# Design review: an antibody Fv against Cse2/CasB

A proline in a surface loop, approached by both antibody chains, marks this site on Cse2/CasB, a type I-E CRISPR-associated protein from Betaproteobacteria. Beside it runs a helix from near the target's N-terminus. All structures and binding outcomes here are computed, not measured.

Target: MKQFLSEPQQALVVLWWNGLQNENGRPAGPFAMLTHGDRAQLRRCALPDDVLLLSSLHRLAQALQKADGPAVPLSALALAAGVLSHVTDHIPGKDFARALGSKNGTDRPCMSELRFQQLQTCRDEVAFFRQARRAVDLLGGTTDVGRLANDLLNWVHEYRQPDPALPPAQRLKLRWATLYYQAALPESADEQARQPS

Starting design: VH: EVQLVQSGAEVKKPGASVKVSCKASGYTSSVLVIHWVRQAPGQGLEWIGYIVLQFEAATYARKFQGRVTMTADTSTSTVYMELSSLRSEDTAVYYCARGESFYNPYFPYWGQGTLVTVSS VL: DVQVTQSPSSLSASVGDRVTITCRSSQSLYVSGNDNRLSWYLHKPGKAPQLLIYEASNRASGVPDRFSGSGSGTDFTLTISSLQPEDFATYYCQQGRSYPLTFGQGTKVEIK

In silico complex, binder last:
Amino acid sequence: MKQFLSEPQQALVVLWWNGLQNENGRPAGPFAMLTHGDRAQLRRCALPDDVLLLSSLHRLAQALQKADGPAVPLSALALAAGVLSHVTDHIPGKDFARALGSKNGTDRPCMSELRFQQLQTCRDEVAFFRQARRAVDLLGGTTDVGRLANDLLNWVHEYRQPDPALPPAQRLKLRWATLYYQAALPESADEQARQPS
Amino acid sequence: EVQLVQSGAEVKKPGASVKVSCKASGYTSSVLVIHWVRQAPGQGLEWIGYIVLQFEAATYARKFQGRVTMTADTSTSTVYMELSSLRSEDTAVYYCARGESFYNPYFPYWGQGTLVTVSS
Amino acid sequence: DVQVTQSPSSLSASVGDRVTITCRSSQSLYVSGNDNRLSWYLHKPGKAPQLLIYEASNRASGVPDRFSGSGSGTDFTLTISSLQPEDFATYYCQQGRSYPLTFGQGTKVEIK
Repeated sequence: MKQFLSEPQQALVVLWWNGLQNENGRPAGPFAMLTHGDRAQLRRCALPDDVLLLSSLHRLAQALQKADGPAVPLSALALAAGVLSHVTDHIPGKDFARALGSKNGTDRPCMSELRFQQLQTCRDEVAFFRQARRAVDLLGGTTDVGRLANDLLNWVHEYRQPDPALPPAQRLKLRWATLYYQAALPESADEQARQPS
Repeated sequence: EVQLVQSGAEVKKPGASVKVSCKASGYTSSVLVIHWVRQAPGQGLEWIGYIVLQFEAATYARKFQGRVTMTADTSTSTVYMELSSLRSEDTAVYYCARGESFYNPYFPYWGQGTLVTVSS
Repeated sequence: DVQVTQSPSSLSASVGDRVTITCRSSQSLYVSGNDNRLSWYLHKPGKAPQLLIYEASNRASGVPDRFSGSGSGTDFTLTISSLQPEDFATYYCQQGRSYPLTFGQGTKVEIK
């Protein structure tokens, strides 16, 4: 499977995101100076390109460039950073698309099938930016920041450089659909577990 | 074989600082995350924070922010936890711990523990 | 923060007894599939904690079959099917859903 962020690069994104949660700076690390103020600036960006003006993005870009891993296009990272600013609860290993399909003790997935199809049919980066932020919000801001960052960069790559020869199993949209429906469709076991309540 | 070897026991007076080391070996991951956990006498386990060795980047539990500093030396694969302004309630065994991955924090690998005693 | 609470605080048992310890979380620890971010540790004075169970139900490498974990969401159980002399220790659950990581208060299993 193609990685758009290496393991160390995903860790750096998580550390960057941790920096956005601080009321005050931290004593150590590449993101020690980041705070709630930086998160607020990121959240106020209406467009991916607005994020390119923020120092918090450029600090992340510099850190990723120094780490072992693939080159990360700055404008793709800007889109990802703007979406990640909507995450309020980082859960290591919690997959974004699977979480969107999860019912979490209710009758319905966190993101309705109709809304998920709208996310899957975005025709440009601005639409995707807005829909991805809404999807994060529907999850209560809860996901794995590093894994979501990798998925967002994958989405931008597939959008900008479509490859008709790429096998369907390697495409992000198919992987997201597989994970979403795996969570949304296991009705018999989950219904029995929830019905006594 | 993954090993975590810690520095020896320390006795300190209130108001002093202590610096505990943890040397990691036998790991193959490109990202090494070392957590610190302590246990005071008669108390449970308490998470202090973690450091990512490669980036010397740390996250601390709110209770310890301002008093704890974690640092790393990549050339020796060693991390350090320094706790300042020591109080008697900081008397505890301090452990370093490591998981299999960054994504699922549970700890199959522990250091042997370092007893820090704070007494006047 | 996510809190986990163990029950009982202590128990007395004999070799061969079946022992059950529960852990309740203030928030769901379910992540995906069968992944519930709850682990169990054994701890003896003077020794490092030993991982017994990860992801609620998976035995760690080298842990005997008498240890089993179960549960999902907010309610979890560690079971020791036939207590052995080396099992007299304090047991902790730990949530790994989100930071800060938190441990239960512990369950001391004593010989009697």

Numbering is sequential along each chain and follows no antibody scheme. Binder residues carry VH or VL, and unprefixed residues belong to the target. The proline is P92, and the helix presents E7 through N18. Each round makes one mutation in the incumbent, the best design so far.

## The P92 loop and the helix at L15

Round 1 makes VL R37→E in CDR-L1, where the arginine hydrogen-bonds to the backbone of P92. Scoring against the target places its predicted binding far below the incumbent's. The model no longer settles on a pose. Glutamate cannot donate a hydrogen bond to a backbone carbonyl, so the mutation probably removes an anchor.

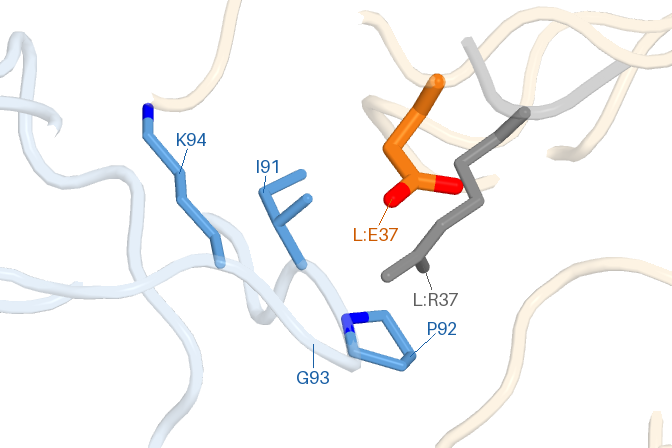
VL R37→E beside target I91, P92, G93 and K94, with the old side chain gray, the new one orange and target residues blue. In every panel, a dashed line is a polar contact in that particular model; some don't hold up in repeat predictions, and the text doesn't count them.

Round 2 makes VL R97→Y in CDR-L3, replacing an arginine that forms a salt bridge with D89 and rests on I91. The tyrosine form is predicted to perform better than the incumbent and is carried forward. It keeps the I91 contact and trades the salt bridge for a hydrogen bond to K94. A neutral ring with a polar tip plausibly suits this pairing of isoleucine and lysine better than a positive charge does.

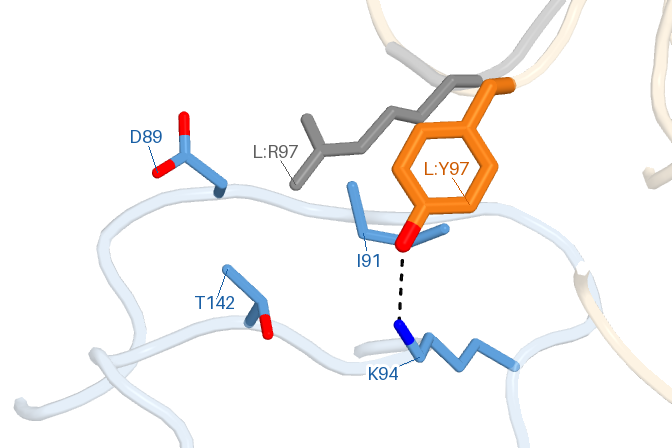
VL R97→Y with target D89, I91, K94 and T142.

Round 3 turns to VH A57 in CDR-H2, which lies against L15. Introduce VH A57→V and the result is a steep decline in predicted binding. Valine still meets L15 and also reaches P30. The added contact may reflect crowding, with a branched side chain too bulky for the space.

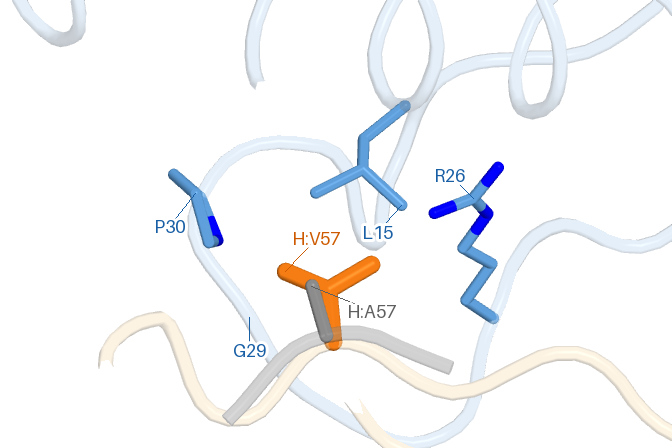
VH A57→V with target L15, R26, G29 and P30.

Round 4 makes VL R37→T, replacing the arginine bonded to the P92 backbone with a small, neutral residue. Predicted affinity stands far below the incumbent's. No reliable placement emerges. Since threonine fails as glutamate does, negative charge cannot be the whole problem, and the position likely needs arginine's reach as a hydrogen-bond donor.

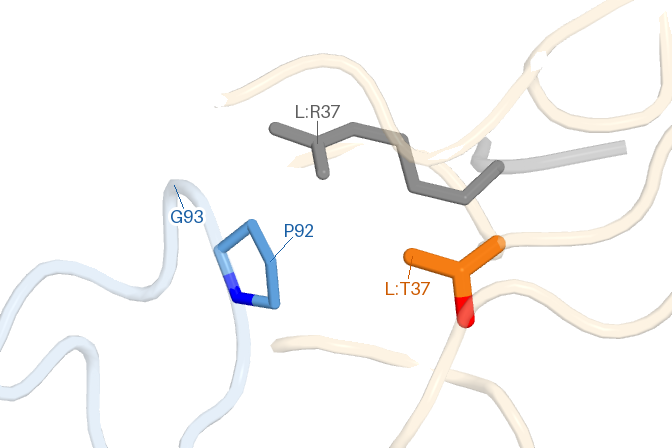
VL R37→T with target P92 and G93.

Round 5 makes VL Y97→K, exchanging the tyrosine that contacts I91 and bonds to K94. The expectation is that this greatly weakens binding relative to the incumbent. Lysine retains I91 but loses the hydrogen bond, and VL V31 loses a contact with G93. Removing the ring and placing a positive charge near K94 may both contribute.

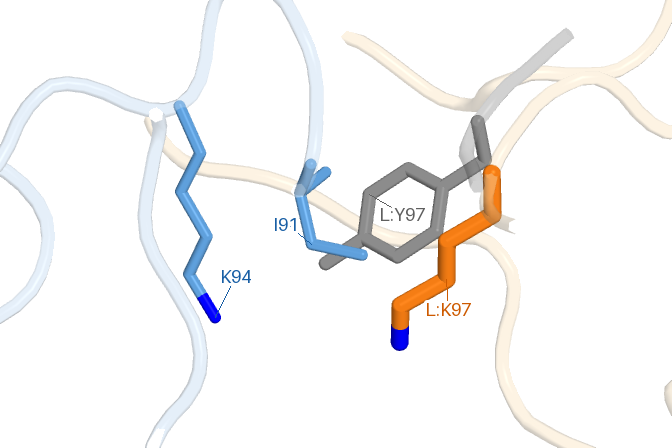
VL Y97→K with target I91 and K94.

## The CDR3 loops

Round 6 makes VH Y103→G in CDR-H3. In the starting design this tyrosine bonds to Q10 and leans on D144, but in the incumbent it only grazes those residues, along with E7, A11, P92 and G93. Scoring puts predicted binding level with the incumbent's, and the mutation is not kept. Glycine retains faint contact with P92 and G93, suggesting that the ring brings little net benefit.

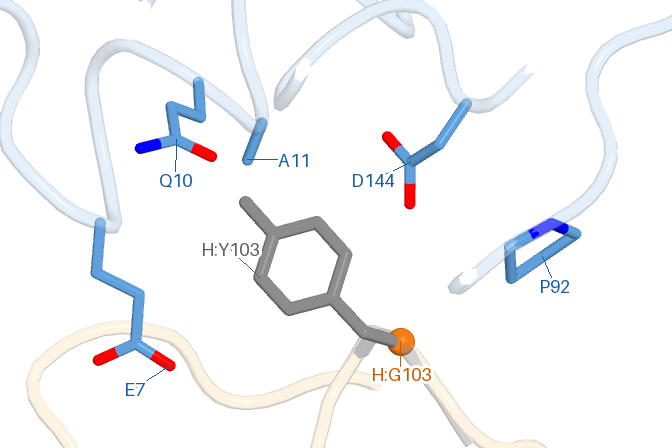
VH Y103→G with target E7, Q10, A11, P92 and D144.

Round 7 makes VH Y103→S, replacing the same loosely engaged tyrosine. The serine form is predicted to outperform the incumbent and takes its place. Serine only brushes P92, G93 and D144, so these contacts do not explain the gain. One possibility is that it sheds bulk without making the loop as flexible as glycine would.

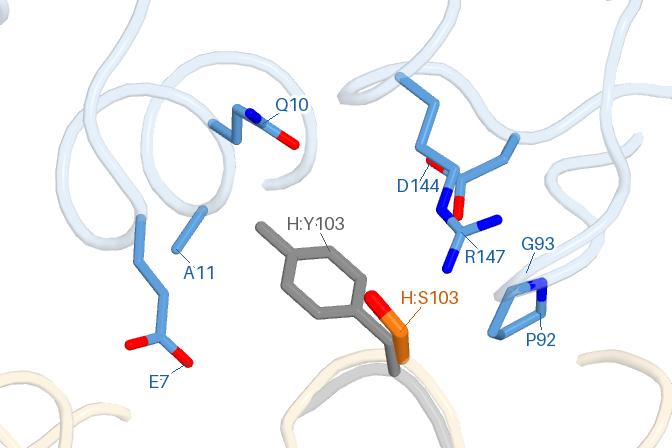
VH Y103→S with nearby target residues including Q10, P92, G93 and D144.

Round 8 returns to the CDR-L3 tyrosine that engages I91 and K94. Introduce VL Y97→V and predicted binding falls far below the incumbent's. The complex cannot be modelled with confidence. Valine is short and has no hydroxyl, so hydrophobicity alone seems insufficient. Among the residues tried here, only tyrosine combines a broad packing surface with an uncharged hydrogen-bonding group.

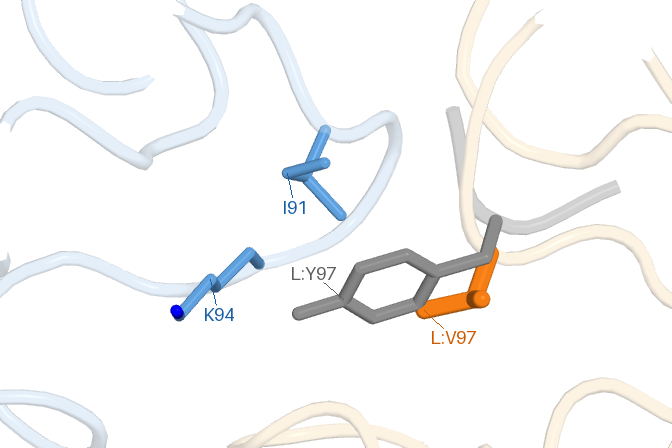
VL Y97→V with target I91 and K94.

## CDR-H2 and the loop around G29

Round 9 makes VH E56→W, where glutamate just skims A28 and G29. Computed affinity stands below the incumbent's. Tryptophan makes the same marginal contacts, leaving the loss unexplained. It may simply put a large hydrophobic ring in solvent, where glutamate is better suited.

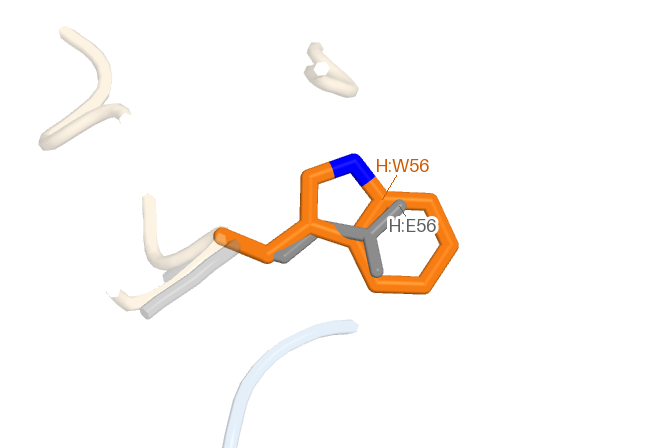
Close-up of VH E56→W.

Round 10 makes VH A57→G, removing the methyl group that rests on L15. The prediction is that this strengthens binding, and the variant becomes the incumbent. Glycine has only light contact with L15 and P30. The preference runs from glycine through alanine to valine, which suggests either a tight space or a backbone shape that glycine adopts most easily.

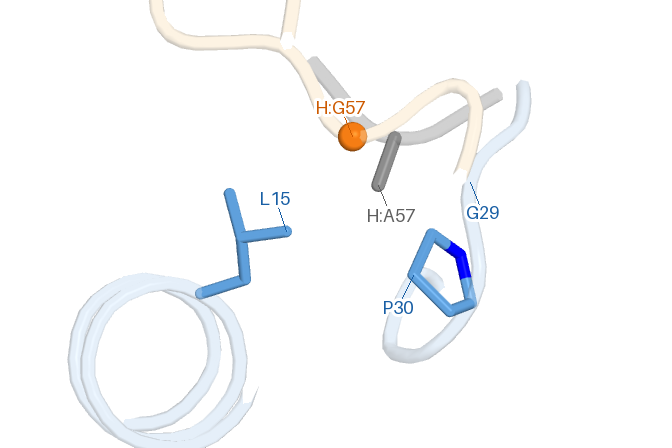
VH A57→G with target L15, G29 and P30.

## The C-terminal tail, P92 and the start of the helix

Round 11 makes VL Y30→F in CDR-L1, where tyrosine lies against Q195 and P196. Scoring places the variant level with the incumbent in predicted binding, so tyrosine stays. Phenylalanine holds no persistent contact, while VL S32 gains one with R98. Either the tail contributes little or the new contact compensates.

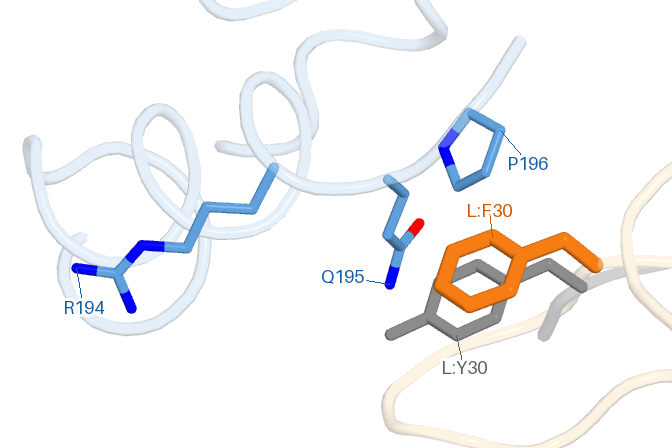
VL Y30→F with target R194, Q195 and P196.

Round 12 makes VH N104→K in CDR-H3, where asparagine scarcely reaches P92. The lysine form is predicted to perform on a par with the incumbent and is set aside. Lysine finds no lasting partner, and VL Y30 loses P196. The mutated side chain appears peripheral to the interface.

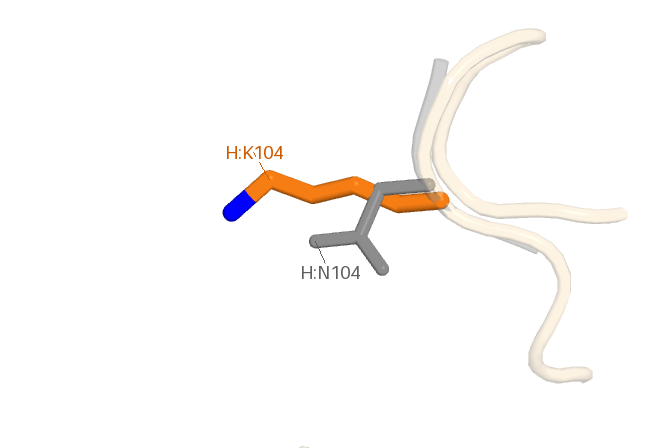
Close-up of VH N104→K.

Round 13 concerns VH F102 in CDR-H3, which sits on A11 and V14. Introduce VH F102→I and there is no clear shift in predicted binding, so the incumbent remains. Isoleucine only glances off E7, A11 and P92, while VL S32 picks up R98. The ring's packing may be dispensable, or its loss may be offset elsewhere.

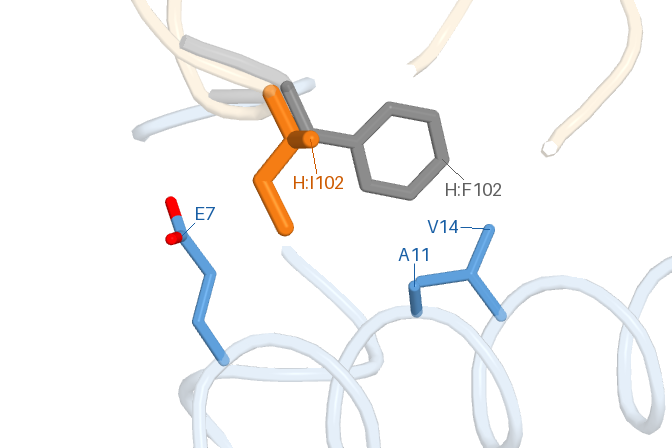
VH F102→I with target E7, A11 and V14.

Round 14 makes VL S28→T in CDR-L1, where serine lightly touches P196. Predicted affinity stands level with that of the incumbent, which is retained. Threonine has no stable contact, VH S30 gains a hydrogen bond to E7, and VL Y30 loses P196. This again suggests that little depends on the tail.

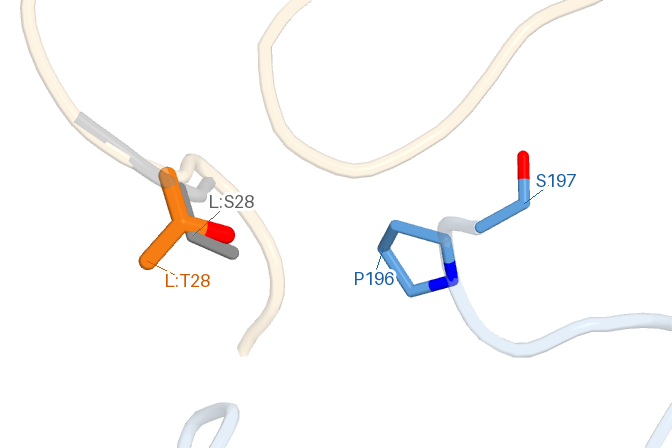
VL S28→T with target P196 and S197.

Round 15 makes VH V31→Y in CDR-H1, where valine contacts E7 and P8. The expectation is that binding stays about the same, and the mutation is not adopted. Tyrosine meets the same residues, so this end of the helix seems to accommodate extra bulk without rewarding it.

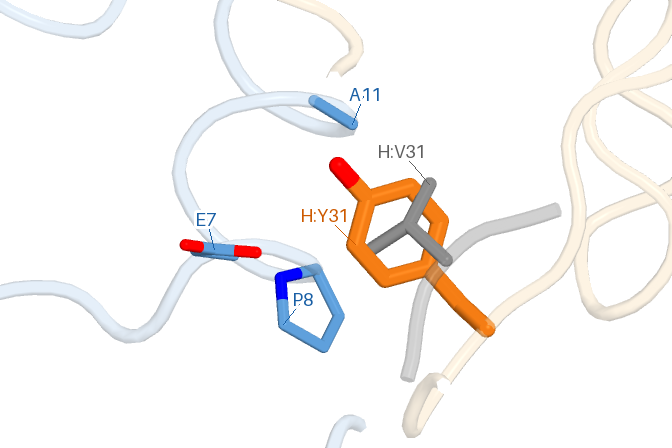
VH V31→Y with target E7, P8 and A11.

## The whole interface

The best design carries VL R97→Y, VH Y103→S and VH A57→G. Its predicted binding is far better than the starting design's, and its interface is modelled with confidence.

Final design: VH: EVQLVQSGAEVKKPGASVKVSCKASGYTSSVLVIHWVRQAPGQGLEWIGYIVLQFEGATYARKFQGRVTMTADTSTSTVYMELSSLRSEDTAVYYCARGESFSNPYFPYWGQGTLVTVSS VL: DVQVTQSPSSLSASVGDRVTITCRSSQSLYVSGNDNRLSWYLHKPGKAPQLLIYEASNRASGVPDRFSGSGSGTDFTLTISSLQPEDFATYYCQQGYSYPLTFGQGTKVEIK

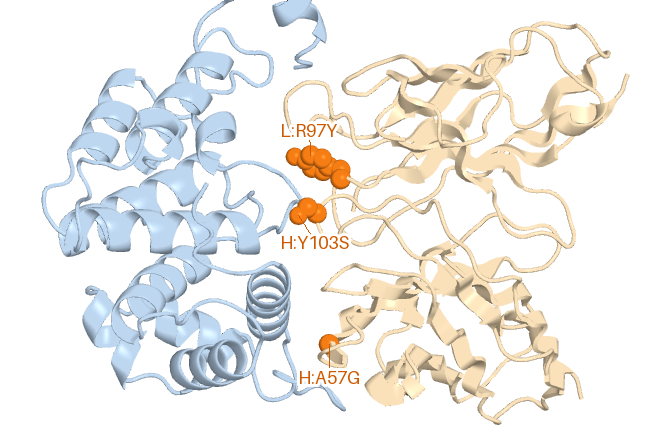
The final complex, with the target pale blue, the binder pale orange and side chains that differ from the start as orange spheres.

At the P92 loop, the predictions favor arginine at VL 37 to reach the backbone and tyrosine at VL 97 to engage both I91 and K94. They favor serine at VH 103, whose backbone hydrogen-bonds to that of G93 in the final model. VH P105 and VL Y99 rest against P92 itself, though neither is tested by mutation.

Along the helix, the predictions favor glycine at VH 57. Nearby, hydrophobic VH V52 and VH F55 cover L15, with the phenylalanine extending to P8, L12 and A67, while VH Y50 and VH T59 hydrogen-bond to N18. These neighbors are also untested. VL 28, VL 30, VH 31, VH 102 and VH 104 each tolerate the one substitution tried.

The predictions argue against a short or acidic residue at VL 37, a positive charge or valine at VL 97, tryptophan at VH 56, and added bulk at VH 57.